A single arginine gave this site its character: a positive charge on a largely helical surface, with nonpolar patches and several glutamates nearby. The target was a GrpB family protein from Hyphomicrobiales, possibly one domain of a longer chain. The binder was a nanobody, whose three loops (CDR1, CDR2 and CDR3) did most of the touching.

Target sequence: MPTLVEVVAYDKAWPRAFAEMSKHLMSRLGSAVIAIDHIGSTAVPGLAAKPIIDIDVTMGGSDAIAAGSAALVAGGFAPRGNRYDDGVWAFAKQGAPGQRVYLCPPFSDTHRRRLIFRDQLRQSRETAEAYALLKRRLAATFAFDGDSYTAAKTQFIDEVVKRAGPGLTEALF

Starting nanobody sequence: QVQLQESGGGLVQAGGSLRLSCAASGSISSNQPMGWYRQAPGKQREFVAISVIGIEFYAGSVKGRFTISRDNAKNTVYLQMNSLEPEDTAVYYCNVYKNWQDYWGQGTQVTVSA

Structure prediction before any mutation:
Amino acid sequence: MPTLVEVVAYDKAWPRAFAEMSKHLMSRLGSAVIAIDHIGSTAVPGLAAKPIIDIDVTMGGSDAIAAGSAALVAGGFAPRGNRYDDGVWAFAKQGAPGQRVYLCPPFSDTHRRRLIFRDQLRQSRETAEAYALLKRRLAATFAFDGDSYTAAKTQFIDEVVKRAGPGLTEALF
Amino acid sequence: QVQLQESGGGLVQAGGSLRLSCAASGSISSNQPMGWYRQAPGKQREFVAISVIGIEFYAGSVKGRFTISRDNAKNTVYLQMNSLEPEDTAVYYCNVYKNWQDYWGQGTQVTVSA
């Protein structure tokens, strides 16, 4: 029942791990790949994170996602589904670091928000520091309650994306 | 460097209220976390409340009784403590997290009598 949450210091090897994983994904998924993006906390230099490389792969459409899903499963990825009914299909593979791959449709709002969050943390040390503090301080409080920890992280992510988006545009109106 | 000055501690009867204040020197961005921790005699310092980018988080033991708030124009964070219990007796410390490190105030004593 309890889920242990482990956040570790940023590992300078994570960008290389992503690059290697990206090469394997490109080879496996072929010409249907539009883009491969490193997302999540391991994509932000200096940021403490779970040692799992999160990867968004933008595919050319639903047929490409179906074919890509089969290719990933054949390659040893465990399918995790379209859990949020957003057209994004999740896959996981064990490792050190672990791997989570998301096959995204073109113009995915979920993918867009993940890139915005990553980029905000890359551009703002203050925001990255706030996220690191949140993860470290609250991980101890929720050590055996991963759902509450995830809910707190989601609230933070939503606020960061909200502030980066149309907030400035609204002020101009 | 950041310097922090707590105030508002004191002696109060169980069921009473106190409001702590912490003024920070220098320029503190609204995105930089500010919060409260406490340390009872013989115990480790523990998390109480934090304000981070306009979102408030509380330790389970104080949730519903304590409220953190922040006045960015005055570089000040507050802790409104209601329904105080003897178990809330501790030195309360203000904290700012900036440049990947913690800054702490000197603390203010809160004593709750039965």

Residues are numbered sequentially along each chain, not by an antibody scheme. Structures and binding effects alike came from a structure prediction model and its scoring of the interface; nothing here was measured.

The arginine was the target's R137. In the starting model, the binder's D102 (CDR3) formed a salt bridge with it, and the binder's Y37 (framework) hydrogen-bonded to it. Around it, the target offered nonpolar ground at A130, L133, L134, L138, A152 and F156, and acidic residues at E126, E129 and E159. Binder residues P33, I50, V52, I55 and F57 covered much of the nonpolar part.

Each variant below was built on the parent sequence, meaning the best design so far, and replaced it only if predicted to bind more strongly.

### Variant 1: positions 33 and 55

The variant with P to K at position 33 and I to P at position 55 had an estimated affinity for the target far lower than that of the parent sequence, which was kept. In the parent, P33 (CDR1) lay against the target's A130 and L133, while I55 (CDR2) lay against Q155 and E159. With both swaps, the model could not place either residue reliably. Lysine's charge probably suited the nonpolar A130 and L133 poorly, but the pair was tested together, so the blame cannot be divided.

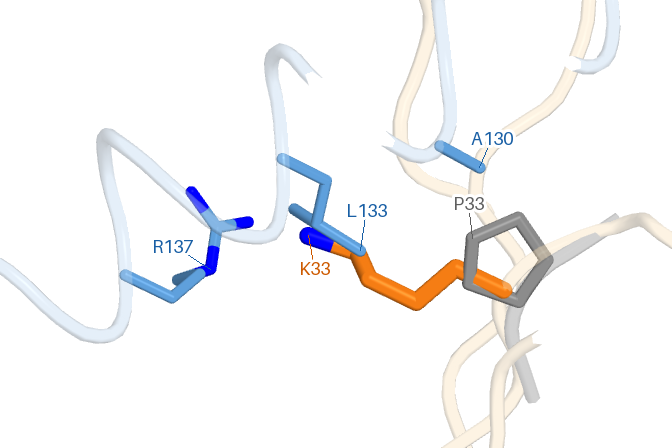
P to K at position 33, with the old side chain in gray, the new one in orange and the target's A130, L133 and R137 in blue, laid onto the earlier design's pose. In every panel, a dashed line is a polar contact in that particular model; a bond that most other predictions lack is treated as absent in the text.

### Variant 2: positions 55 and 97

The form of the binder with I to L at position 55 and Y to H at position 97 was predicted to grip the target more tightly, and both swaps were carried forward. L55 kept the contacts with the target's Q155 and E159 and added F156. H97 (CDR3) kept L133 but gave up Y97's packing against E129 and its hydrogen bond to R136. W100 also lost its contact with A128. The added nonpolar contact at F156 may have helped, though nothing here separates the two swaps.

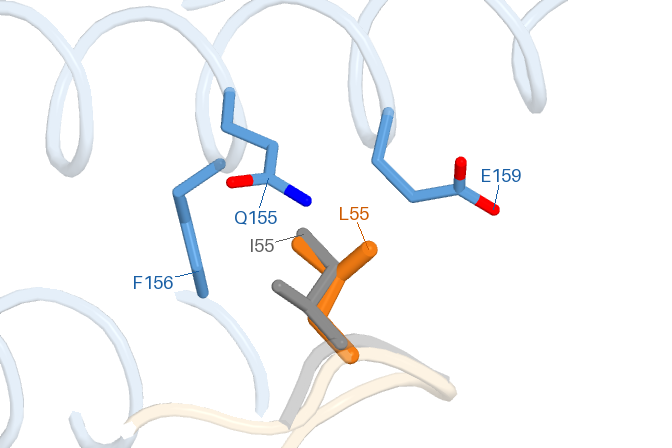
I to L at position 55, beside the target's Q155, F156 and E159.

### Variant 3: positions 55 and 58

It seems that L to V at position 55 with Y to I at position 58, when placed in the parent sequence, was strongly unfavorable to predicted binding. Neither swap was kept. V55 still met the target's Q155 and E159 but lost F156, perhaps because valine is shorter than leucine. Y58 (CDR2) had only grazed F142, and I58 made no lasting contact at all. These modest changes hardly account for so large a drop, and the two swaps were not tested apart.

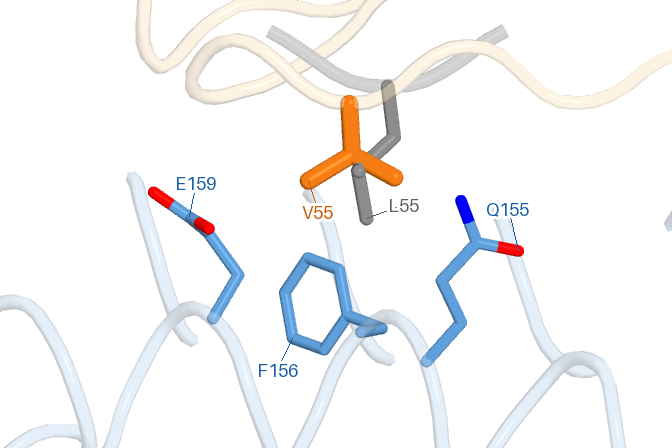
L to V at position 55, beside the target's Q155, F156 and E159.

### Variant 4: position 50

I to G at position 50 was predicted to be, relative to the parent sequence, strongly detrimental to binding the target, so I50 stayed. This CDR2 isoleucine had rested on the target's L133. Glycine has no side chain to fill that space, which is the likely reason for the loss, and the model no longer placed the residue with confidence. As the only swap made, it points directly at position 50.

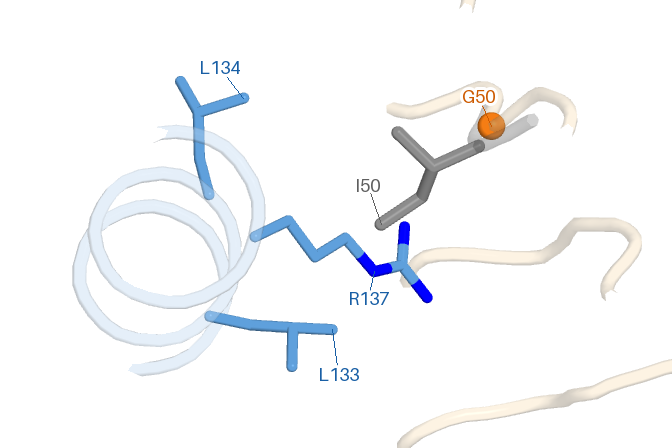
I to G at position 50, near the target's L133, L134 and R137.

### Variant 5: positions 57 and 97

It would seem that F to Q at position 57 with H to R at position 97 left predicted affinity for the target much lower, and the parent sequence stood. F57 (CDR2) had covered the target's L134, A152 and Q155, and H97 had touched L133. Neither replacement had a dependable position in the model. Both put a more polar or charged group where the parent had met leucine, a plausible cause, but the effect belongs to the pair.

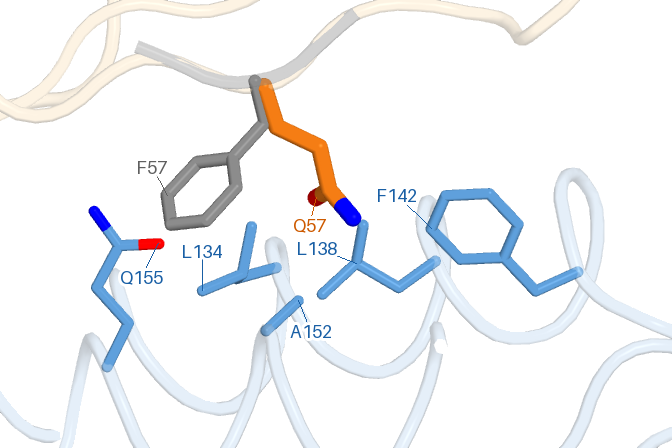
F to Q at position 57, near the target's L134, L138, F142, A152 and Q155, laid onto the earlier design's pose.

### Variant 6: position 102

The D to G variant at position 102 had an estimated affinity for the target lower than that of the parent sequence, and D102 was retained. Its negative charge had paired with the positive charge of the target's R137. Glycine carries no charge and held no lasting contact. Losing that salt bridge is the simplest explanation, and no other swap clouds it.

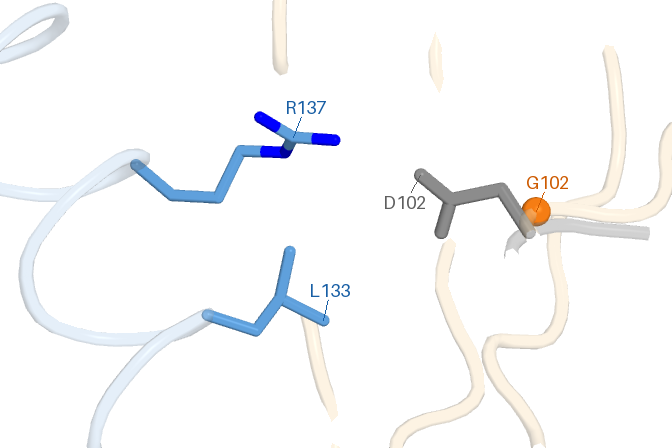
D to G at position 102, near the target's L133 and R137.

### Variant 7: position 100

The form of the binder with W to Y at position 100 was predicted to grip the target about as tightly as the parent sequence, so W100 remained for the time being. In the parent, this CDR3 tryptophan packed against the target's L47, E129 and A132, and hydrogen-bonded to E129 through both its backbone and its side chain. Y100 packed on R125 and E129 without those hydrogen bonds. Perhaps another aromatic ring, still resting on E129, was enough to offset the loss.

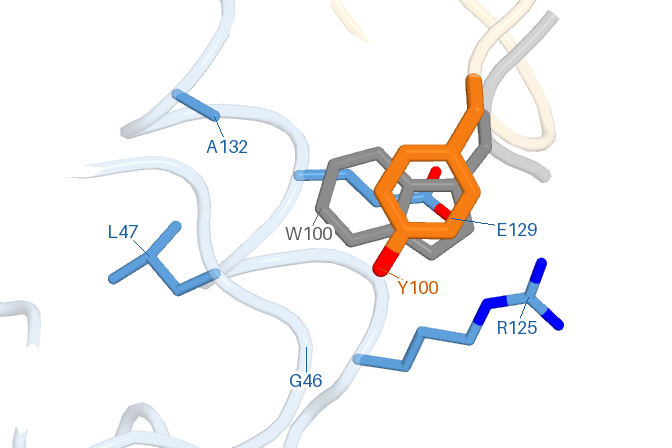
W to Y at position 100, among the target's G46, L47, R125, E129 and A132.

### Variant 8: position 31

It seems that N to I at position 31, when placed in the parent sequence, was favorable to predicted binding, and I31 was carried forward. N31 (CDR1) had made only light contact with the target's E126, T127, A130 and R163. I31 packed firmly against E126 and T127, and the neighboring I53 gained a contact with R163. Isoleucine is nonpolar and so gives up less to water when covered than asparagine does, which may explain the gain. Here the swap stood alone.

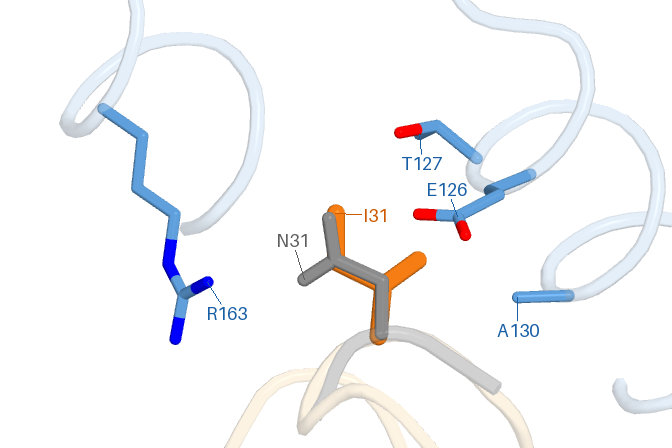
N to I at position 31, near the target's E126, T127, A130 and R163.

### Variant 9: positions 57 and 58

F to P at position 57 with Y to L at position 58 was predicted to be, relative to the parent sequence, strongly detrimental to binding the target; both original residues stayed. F57 had again covered the target's L134, A152 and Q155, while Y58 brushed T141 and F142. The model settled on no trustworthy placement for P57 or L58. Proline lacks the broad aromatic ring of phenylalanine, a likely part of the loss, though L58 may have contributed.

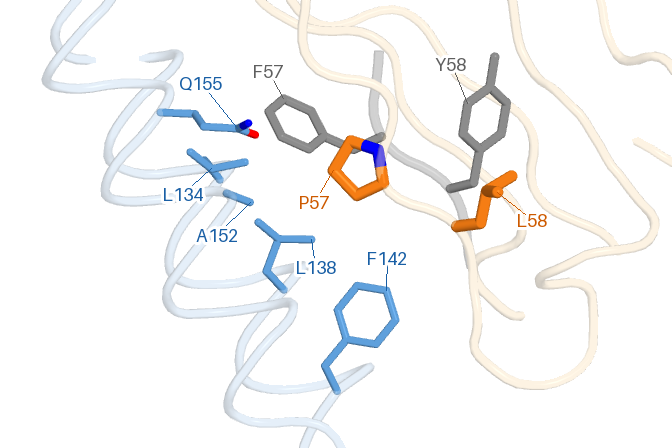
F to P at position 57 and Y to L at position 58, near the target's L134, L138, F142, A152 and Q155.

### Variant 10: positions 29 and 31

It would seem that S to H at position 29 with I to W at position 31 left predicted affinity for the target much lower, so S29 and I31 were kept. S29 (CDR1) had hydrogen-bonded to the target's E126; H29 held nothing steadily. W31 met T127 and R163 but lost E126. Nearby, Q32 lost E126 and I53 lost R163. Tryptophan's bulk may have disturbed these neighbors, but the two swaps cannot be told apart.

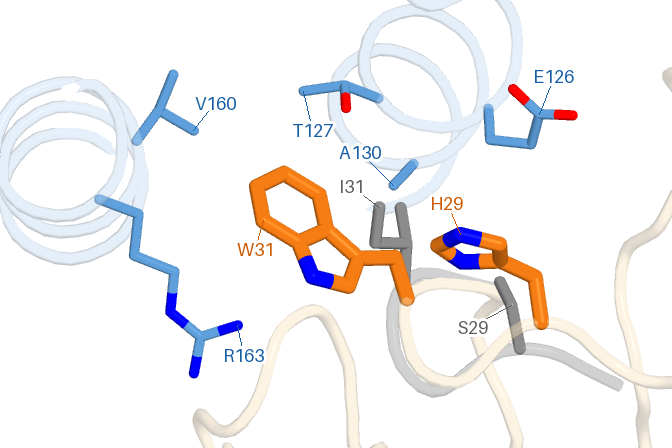
S to H at position 29 and I to W at position 31, near the target's E126, T127, A130, V160 and R163.

### Variant 11: position 53

The I to L variant at position 53 had an estimated affinity for the target close to that of the parent sequence, and I53 was left in place. Both residues packed on the target's F156, E159 and R163, and both formed a hydrogen bond to R163 through the backbone. Small gains and losses elsewhere went both ways. Isoleucine and leucine are equally large and both nonpolar, which fits the even result.

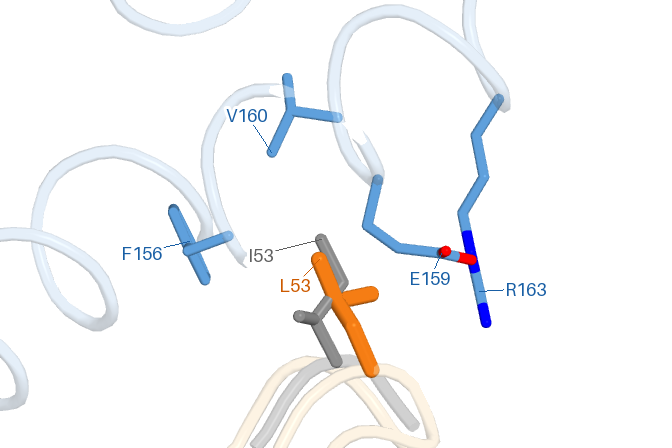
I to L at position 53, near the target's F156, E159, V160 and R163.

### Variant 12: positions 33 and 52

The form of the binder with P to A at position 33 and V to A at position 52 was predicted to grip the target far less tightly, and the parent sequence was unchanged. A33 kept its predecessor's contacts with the target's A130 and L133. A52 (CDR2) did not: V52 had packed on A130 and L134, and alanine only skimmed A130. I31 also lost E126, and I53 lost R163. Alanine's small size at position 52 is a reasonable suspect, but not an isolated one.

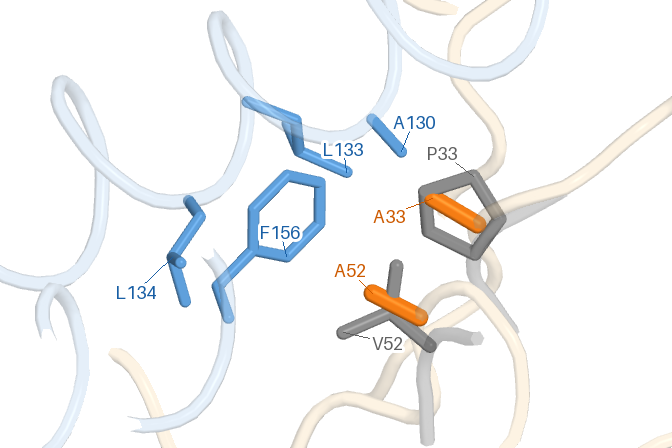
P to A at position 33 and V to A at position 52, near the target's A130, L133, L134 and F156.

### Variant 13: positions 59 and 100

It seems that A to T at position 59 with W to Q at position 100, when placed in the parent sequence, was inconsequential for predicted binding, and neither swap was adopted. Position 59 (CDR2) made the same glancing contact with the target's T141 before and after. Q100 kept the packing on E129 and the backbone hydrogen bond to it, but lost A132 and the side-chain hydrogen bond. As with Y100, contact with E129 survived, which may be why the position tolerated change.

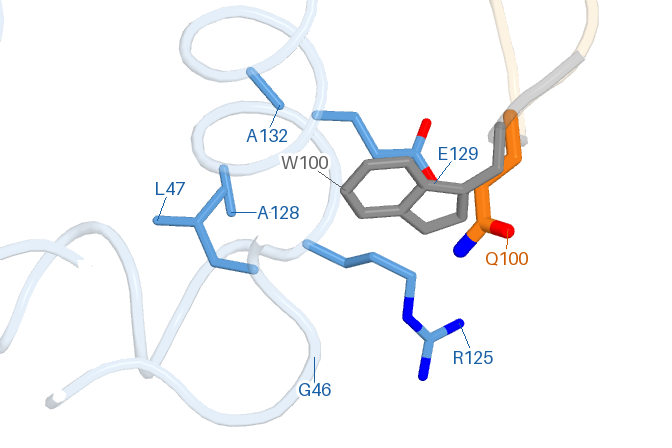
W to Q at position 100, among the target's G46, L47, R125, A128, E129 and A132.

### Variant 14: positions 29 and 55

S to R at position 29 with L to R at position 55 was predicted to be, relative to the parent sequence, strongly detrimental to binding the target, so neither arginine was kept. Yet both formed salt bridges, R29 with the target's E126 and R55 with E159. R55, however, gave up L55's contacts with Q155 and F156. The new charge pairs perhaps did not repay the lost nonpolar contact and the cost of stripping water from arginine. The share of each swap is unknown.

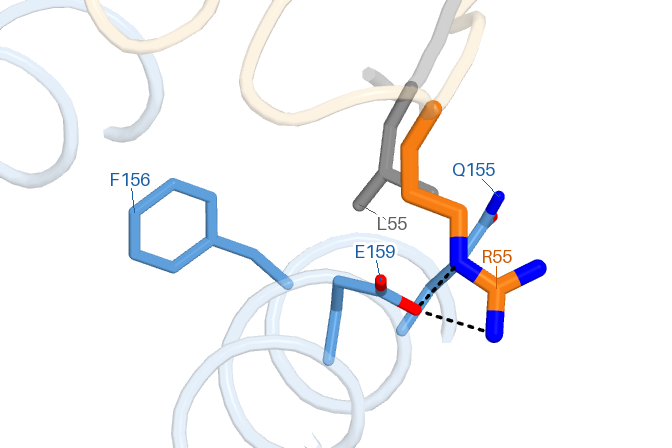
L to R at position 55, beside the target's Q155, F156 and E159.

### Variant 15: positions 53, 100 and 101

It would seem that I to L at position 53, W to Y at position 100 and Q to E at position 101 together left predicted affinity for the target about where it was. The parent sequence stayed. L53 repeated I53's contacts with the target's F156, E159 and R163. Y100 packed on R125 and E129 and kept the backbone hydrogen bond to E129. Position 101 (CDR3) had no lasting contact either way. With the main contacts largely preserved, little change was a reasonable result.

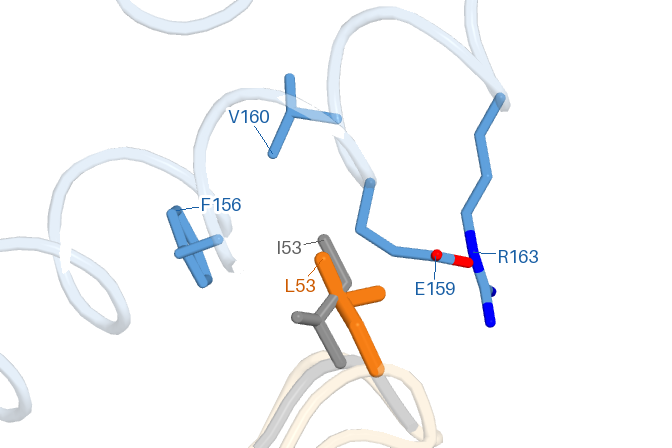
I to L at position 53, near the target's F156, E159, V160 and R163.

### Variant 16: position 33

The P to V variant at position 33 had an estimated affinity for the target lower than that of the parent sequence, and P33 was kept. V33 still packed on the target's A130 and L133, so its own contacts do not explain the drop. Elsewhere, Q32 lost E126 and I53 lost R163, while H97 gained E129. Proline stiffens a loop in a way valine does not, which may have mattered.

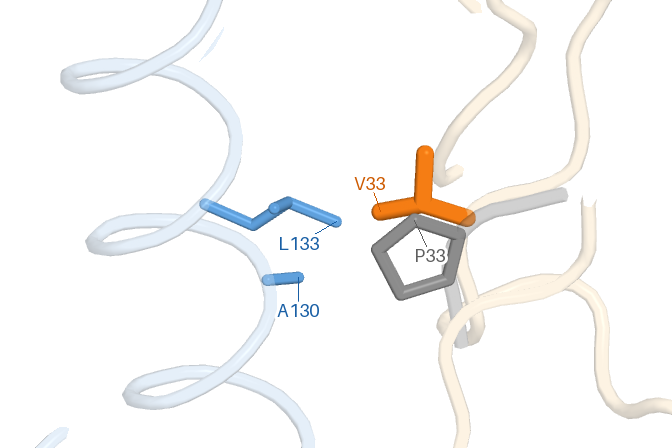
P to V at position 33, against the target's A130 and L133.

### Variant 17: positions 32, 53 and 100

The form of the binder with Q to H at position 32, I to L at position 53 and W to Y at position 100 was predicted to grip the target more tightly, and all three swaps were carried forward. Q32 (CDR1) had packed on the target's E126; H32 did so too and added a hydrogen bond. L53 kept F156, R163 and the backbone hydrogen bond to R163 but lost E159. Y100 contacted R125 and E129, and H97 gained packing and a hydrogen bond at E129. Since the swaps at 53 and 100 had each looked neutral alone, H32's bond to E126 is a likely contributor, though not a proven one.

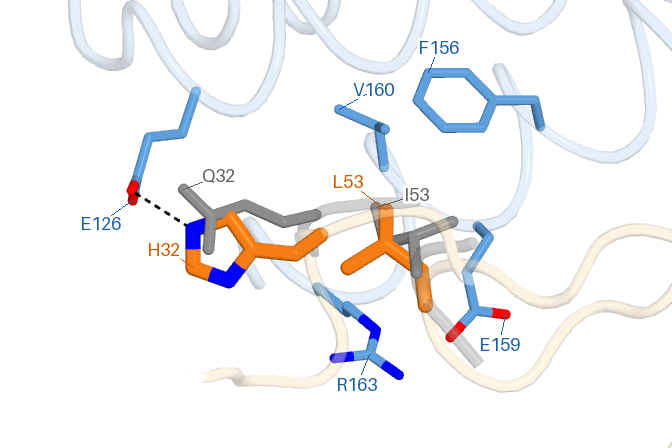
Q to H at position 32 and I to L at position 53, near the target's E126, F156, E159, V160 and R163.

### Variant 18: positions 31, 50 and 99

It seems that I to L at position 31, I to Y at position 50 and N to D at position 99, when placed together in the parent sequence, were unfavorable to predicted binding, and none was kept. L31 matched I31's contacts with the target's E126 and T127. Y50 gained packing on L134 and R137. N99 (CDR3), though, had hydrogen-bonded to R125 and, through its backbone, to E129; D99 lost both and sat near E126. Repulsion between those two negative charges may have outweighed the gains, but the swaps were not separated.

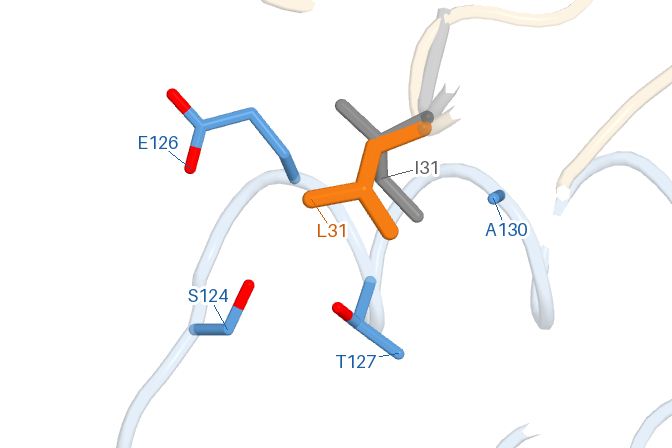
I to L at position 31, near the target's S124, E126, T127 and A130.

### The final design

The best design overall was the one from variant 17, predicted to bind far more strongly than the start. It carried I31, H32, L53, L55, H97 and Y100.

Final nanobody sequence: QVQLQESGGGLVQAGGSLRLSCAASGSISSIHPMGWYRQAPGKQREFVAISVLGLEFYAGSVKGRFTISRDNAKNTVYLQMNSLEPEDTAVYYCNVHKNYQDYWGQGTQVTVSA

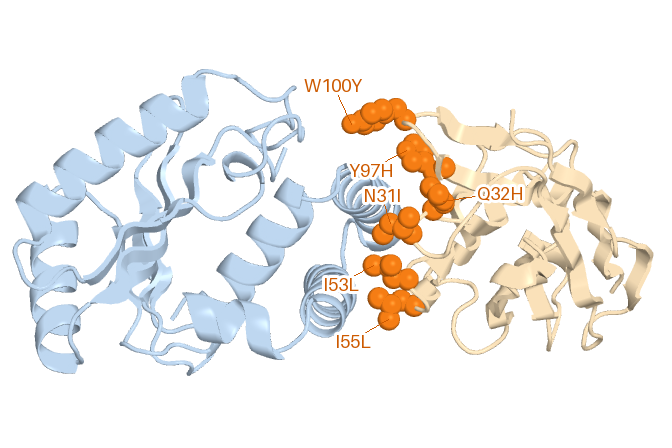
The whole final complex, with the target in pale blue, the binder in pale orange and the side chains that differ from the start as orange spheres.

### What this target wants from a binder

The predictions favored a nonpolar core ringed by a few well-placed polar contacts. At position 57, they favored phenylalanine over the target's L134, L138 and A152; glutamine and proline both accompanied large losses, always with a second swap. Position 50 needed a side chain, since glycine alone was very costly. At position 55, leucine reaching F156 looked best, while valine, arginine and proline each appeared in much weaker pairs. Position 53 accepted isoleucine or leucine. Position 52 probably needs more bulk than alanine.

In CDR1, proline at position 33 was worth keeping: valine alone weakened predicted binding. Isoleucine at position 31 clearly improved on asparagine, whereas tryptophan came with a large loss. Histidine at position 32 seemed to suit E126.

Among the charged residues, D102 opposite R137 was the clearest requirement. N99 appeared preferable to aspartate, which brought a negative charge near E126. Position 100 was forgiving as long as it kept contact with E129.

What to avoid, then, is removing bulk from the nonpolar core, placing charge there even when a salt bridge forms, and adding negative charge beside the target's glutamates. Where swaps were tested together, these remain cautious readings of predictions.